# Side-chain substitutions in a minibinder against a Rhodothermales nitroreductase domain

A cysteine lay on a helix in this binding site, near a stretch of loop and strand. The target was a nitroreductase domain-containing protein from Rhodothermales, and the binder had 65 residues. All structures and outcomes here were model predictions, untested by experiment.

Target sequence: MARAIDDAGTVSGAYATSPCSFVPLGDETRFLVDALRPAGAGRGSWVLVTVRDSGEPGQRHHLRERSLTAAQRVMLALACDGVENAWVEEGVPDAAAFRAAGADLADGVPVGLVWCATG

Starting binder: NLNSSAFKGPGPSPSFRRSFKKLLKELREELKNYPPETREKWLKKLDEVEKQYDEAYEKSIKAAQ

Initially, a binder loop ran alongside the target's Asn85, while two binder helices met the target helix spanning Leu68 to Cys80. Each step modified the working design, the best binder so far, and was compared with it.

## Step 1: leucine 46 to methionine

With leucine 46 changed to methionine, the binder was predicted to bind about the same. Leu46, in its second helix, had rested against the target's Leu76, whereas methionine made no lasting contact. A new contact between binder Phe7 and target Met75 may have compensated. Leucine stayed.

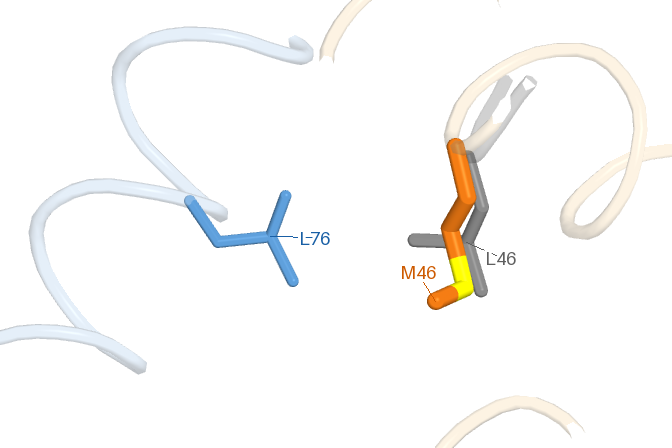
Leucine 46 to methionine beside target Leu76, with the old side chain gray, the new one orange and target residues blue. Dashes in these pictures mark polar contacts in a single prediction; the text follows the consensus of the predictions, so the two can differ.

## Step 2: alanine 6 to valine

With alanine 6 changed to valine, the binder was expected to bind more tightly. This loop position kept its contact with target Ala79 and its backbone pairing with Asn85, though another hydrogen bond to Asn85 disappeared. Valine also reached Gly82 and Val83, suggesting that it filled space alanine had left empty. It entered the working design.

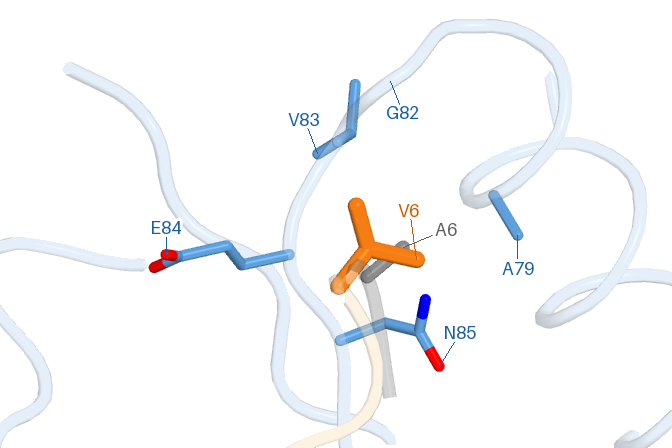
Alanine 6 to valine near target Ala79, Gly82, Val83 and Asn85.

## Step 3: asparagine 33 to serine

The asparagine 33 to serine variant performed on par with the working design in the predictions. Neither side chain at this first-helix position had a steady hold on the target, which probably explained the indifference. Asparagine remained.

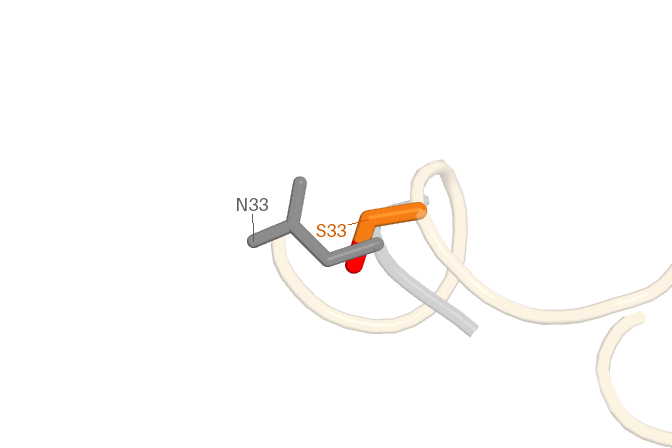
Asparagine 33 to serine, with no target residue close enough to draw.

## Step 4: glycine 9 to alanine, phenylalanine 16 to threonine, leucine 27 to valine

Glycine 9 to alanine, phenylalanine 16 to threonine and leucine 27 to valine together left predicted binding essentially unaffected. In the first helix, Thr16 kept a backbone hydrogen bond to target Gln72 but gave up the ring's packing against Leu68, Gln72, Met75 and Trp87. Position 27 remained peripheral. In the loop, Ala9 gained a backbone pairing with target Trp87, so gains and losses may have cancelled. None was kept.

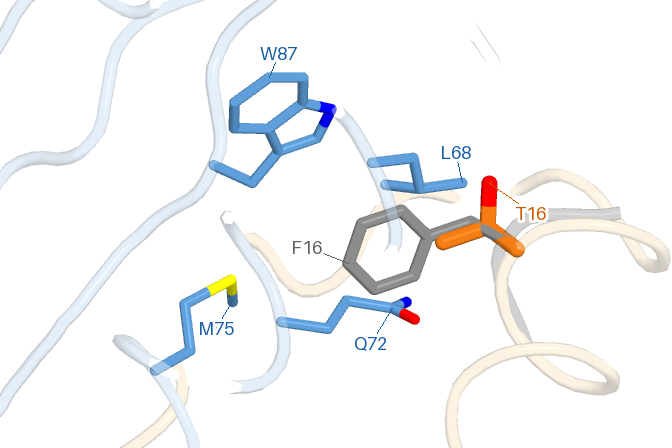
Phenylalanine 16 to threonine near target Leu68, Gln72, Met75 and Trp87.

## Step 5: phenylalanine 7 to tyrosine, phenylalanine 20 to threonine, glutamate 26 to glutamine

All told, the variant combining phenylalanine 7 to tyrosine, phenylalanine 20 to threonine and glutamate 26 to glutamine was predicted to bind far more weakly. It had no reliable placement on the target. Phe7 had lain against target Ala79 and Asn85, and Phe20, in the first helix, against Gln72 and Leu76, while Glu26 only grazed Arg73. Altering either ring could have been costly, and the set was dropped.

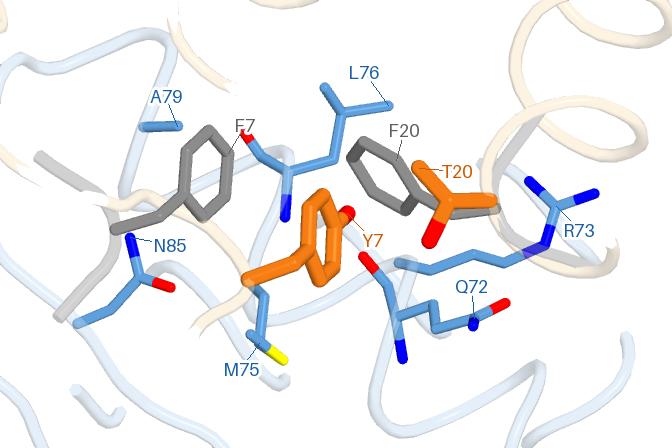
Phenylalanine 7 to tyrosine and phenylalanine 20 to threonine, laid onto the earlier pose near target Gln72, Leu76, Ala79 and Asn85.

## Step 6: valine 6 to methionine

With valine 6 changed to methionine, the modelled binder bound worse. Methionine kept valine's contacts, reached target Glu84 and regained a hydrogen bond to Asn85, so the contacts did not explain the decline. Perhaps a long, flexible side chain cost more to hold still than a compact, branched one. Valine stayed.

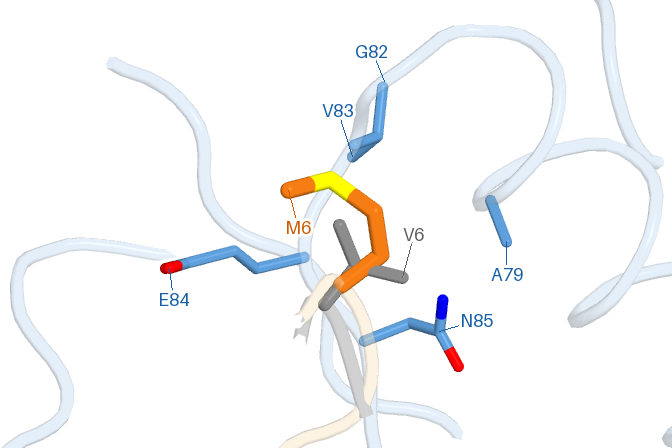
Valine 6 to methionine near target Ala79, Val83, Glu84 and Asn85.

## Step 7: lysine 8 to arginine

With lysine 8 changed to arginine, the binder was expected to bind much less tightly. Both loop residues contacted target Pro38, formed a salt bridge with Glu84 and paired with the Asn85 backbone. Arginine added a hydrogen bond to the target's Ala39 backbone, while binder Val6 lost touch with Val83. The bulkier group may have disturbed the loop, although these changes hardly explained so large a drop. Lysine was retained.

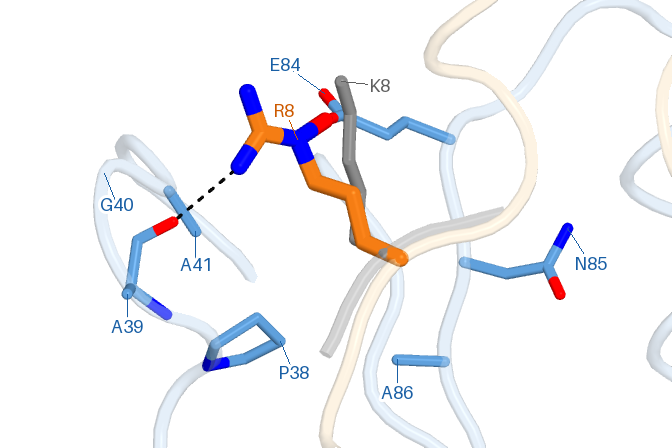
Lysine 8 to arginine near target Pro38, Ala39, Glu84 and Asn85.

## Step 8: glycine 9 to arginine, glutamate 26 to lysine, lysine 45 to phenylalanine

The variant carrying glycine 9 to arginine, glutamate 26 to lysine and lysine 45 to phenylalanine performed far worse in the predictions, and its position was uncertain. The original residues had only brushed the target: Gly9 at Pro38 and Ala86, Glu26 at Arg73, and Lys45 at Cys80. Crowding or repulsion from Arg73 was possible, but the causes could not be separated. All were discarded.

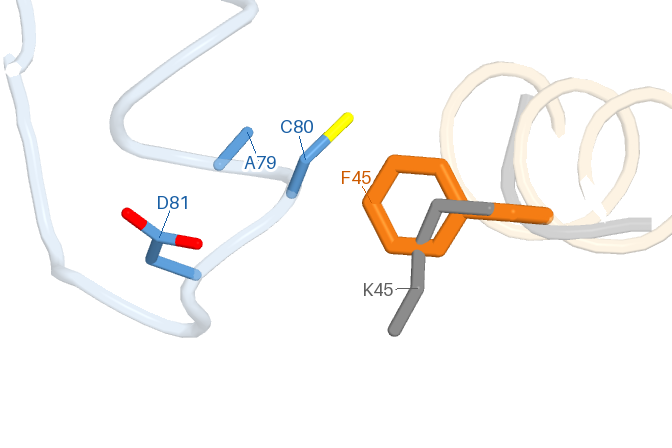
Lysine 45 to phenylalanine, laid onto the earlier pose near target Ala79, Cys80 and Asp81.

## Step 9: leucine 24 to glutamate

Leucine 24 to glutamate greatly diminished predicted binding. This first-helix position lost its contact with target Leu76, a nonpolar neighbour probably ill-suited to a charge. The binder shifted, pulling Val6 away from target Ala79, Gly82 and Val83. New contacts, including a salt bridge from binder Glu30 to target Arg73, did not make up the loss. Leucine stayed.

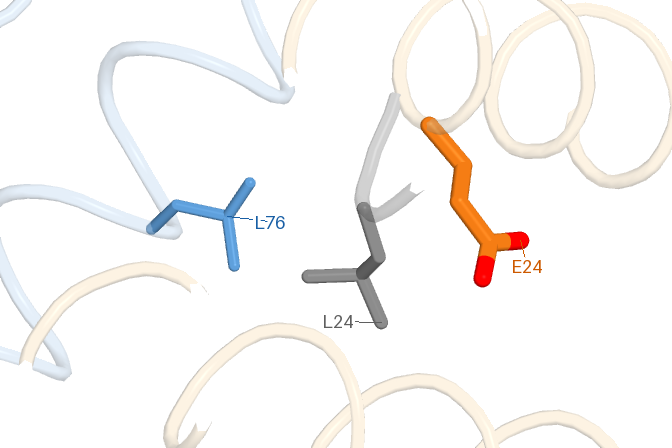
Leucine 24 to glutamate beside target Leu76.

## Step 10: phenylalanine 20 to threonine, lysine 45 to tryptophan, valine 49 to tyrosine

Taken together, phenylalanine 20 to threonine, lysine 45 to tryptophan and valine 49 to tyrosine were predicted to weaken binding severely. No dependable arrangement emerged. The set removed the ring beside target Gln72 and Leu76 and put large rings on the second helix, where Val49 had fitted against Leu76, Ala79 and Cys80. Lost packing and crowding were both plausible, and nothing was kept.

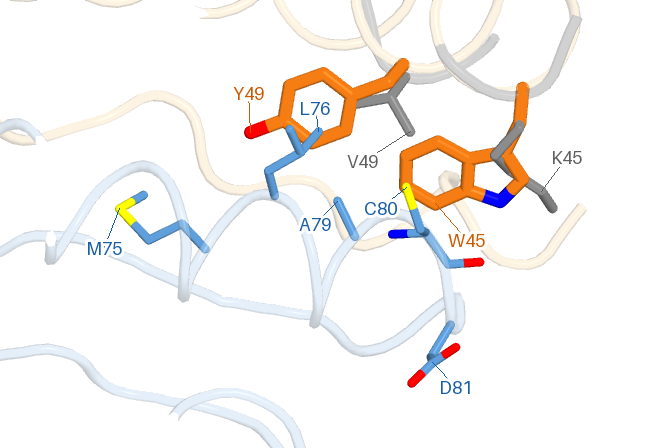
Valine 49 to tyrosine and lysine 45 to tryptophan, laid onto the earlier pose near target Leu76, Ala79 and Cys80.

## Step 11: phenylalanine 20 to histidine

With phenylalanine 20 changed to histidine, the binder was predicted to bind far worse. The smaller, more polar ring only skimmed target Gln72 and Leu76, and binder Phe16 lost its backbone hydrogen bond to Gln72. This isolated substitution suggested a need for a nonpolar ring here. Phenylalanine remained.

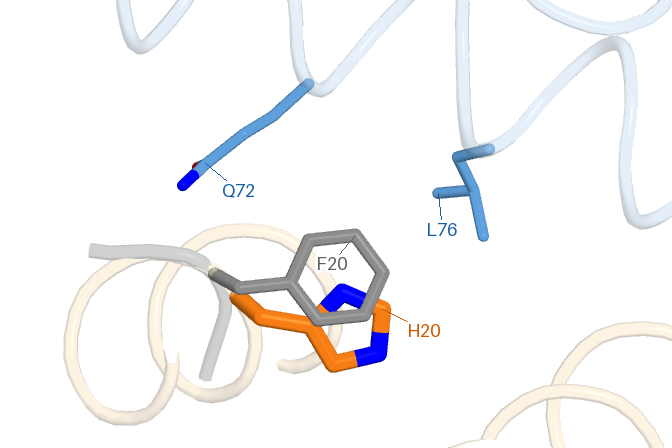
Phenylalanine 20 to histidine near target Gln72 and Leu76.

## Step 12: serine 19 to tyrosine

With serine 19 changed to tyrosine, the binder was expected to bind much less tightly. Serine, in the first helix, had made glancing contact with target Leu68 and Gln72. Tyrosine did no more than graze Glu65 and Gln72, so its bulk apparently found no useful fit, though the size of the loss was unexplained. It was rejected.

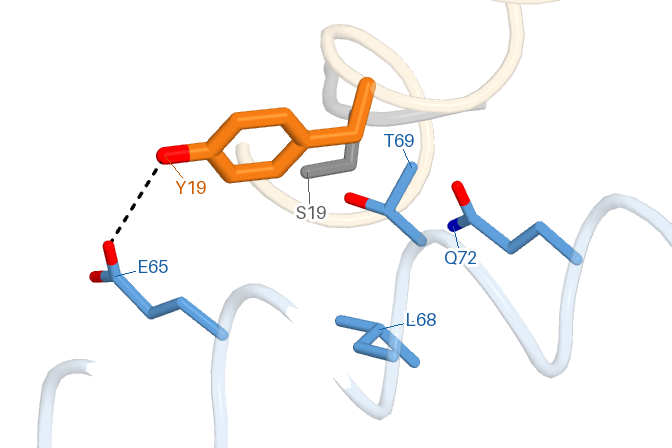
Serine 19 to tyrosine near target Glu65, Leu68, Thr69 and Gln72.

## Step 13: phenylalanine 20 to tyrosine

The phenylalanine 20 to tyrosine variant performed far worse than the working design in the predictions, with no trustworthy placement. Tyrosine added only a hydroxyl to the ring that had met target Gln72 and Leu76. As with histidine, polarity seemed unwelcome, and the extra length may also have interfered. Phenylalanine stayed.

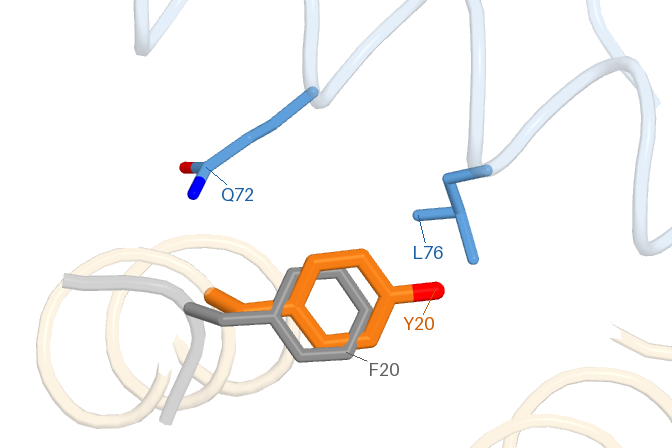
Phenylalanine 20 to tyrosine near target Gln72 and Leu76.

## Step 14: serine 19 to asparagine

Serine 19 to asparagine enhanced predicted binding. Asparagine settled against target Leu68 and Gln72 and hydrogen-bonded to Thr69 and Gln72. Binder Phe20 gained a backbone hydrogen bond to Gln72 while losing its packing on Leu76. The amide apparently reached polar partners beyond serine's range without tyrosine's bulk, and it joined the working design.

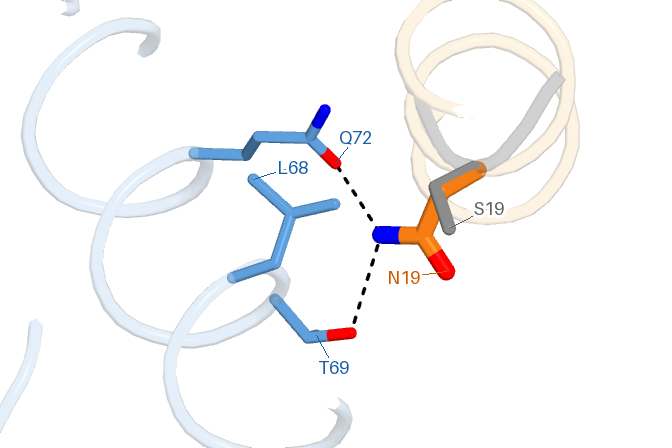
Serine 19 to asparagine near target Leu68, Thr69 and Gln72.

## Step 15: valine 6 to tyrosine, phenylalanine 16 to tyrosine, phenylalanine 20 to glutamine

Overall, the variant with valine 6 to tyrosine, phenylalanine 16 to tyrosine and phenylalanine 20 to glutamine was predicted to bind far more weakly. It could not be placed with confidence. The substitutions added polar groups where the binder had met target Val83, Trp87 and Gln72, respectively. Losing Phe20 fitted the earlier declines, but any of them could have contributed. None was kept.

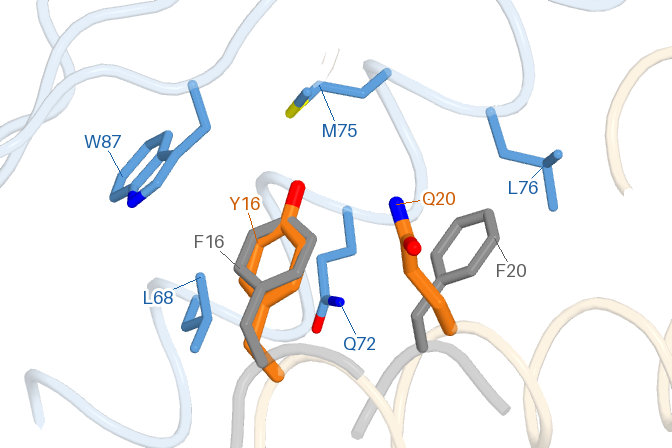
Phenylalanine 16 to tyrosine and phenylalanine 20 to glutamine near target Leu68, Gln72, Leu76 and Trp87.

## Step 16: valine 6 to isoleucine, leucine 31 to alanine, glutamate 40 to lysine

With valine 6 to isoleucine, leucine 31 to alanine and glutamate 40 to lysine in place, the modelled binder bound better. Isoleucine kept valine's contacts, reached target Glu84 and added a hydrogen bond to Asn85, while binder Lys45 lost one to the Cys80 backbone. Methionine had made the same contacts at position 6 and fared worse, so branching may have mattered. Helical positions 31 and 40 made no steady target contact before or after, but indirect effects could not be excluded. All three were carried forward.

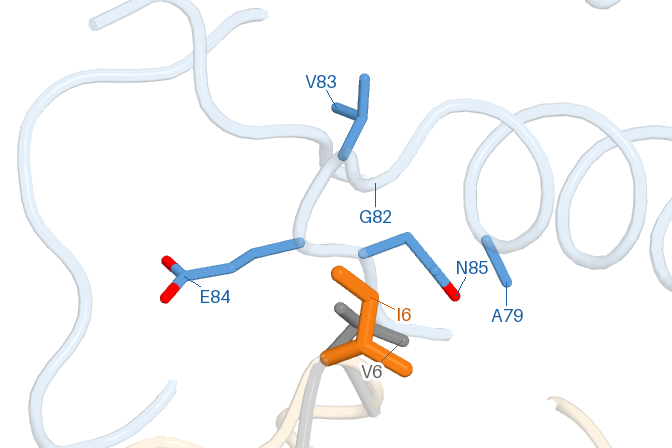
Valine 6 to isoleucine near target Ala79, Gly82, Val83, Glu84 and Asn85.

## What the predictions favored

The best design carried Ile6, Asn19, Ala31 and Lys40. It had a confidently modelled interface and was predicted to bind far better than the starting binder.

Final binder: NLNSSIFKGPGPSPSFRRNFKKLLKELREEAKNYPPETRKKWLKKLDEVEKQYDEAYEKSIKAAQ

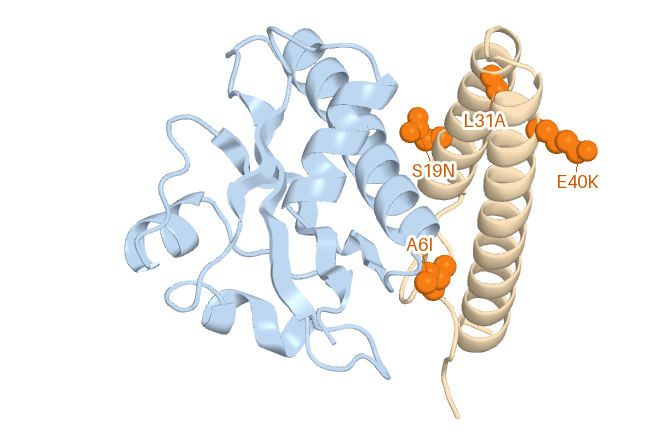
The final complex, with the target pale blue, the binder pale orange and side chains that differ from the start as orange spheres.

In the binder's loop, the predictions favored a branched nonpolar side chain at position 6 against target Ala79, Gly82 and Val83, lysine at position 8 beside Glu84, and backbone pairing with Asn85. Around target Gln72, they favored asparagine's small amide at position 19 and phenylalanine at position 20. The binder's Phe7, Phe16, Leu23, Trp42, Lys45, Leu46 and Val49 completed the interface, although Phe16 and Leu46 were each replaced in a variant with no clear net cost.

The predictions argued against methionine at position 6, arginine at 8, tyrosine at 19, polar rings at 20, and glutamate in place of leucine at 24, near target Leu76. Fit appeared to matter more than added bulk or extra contacts.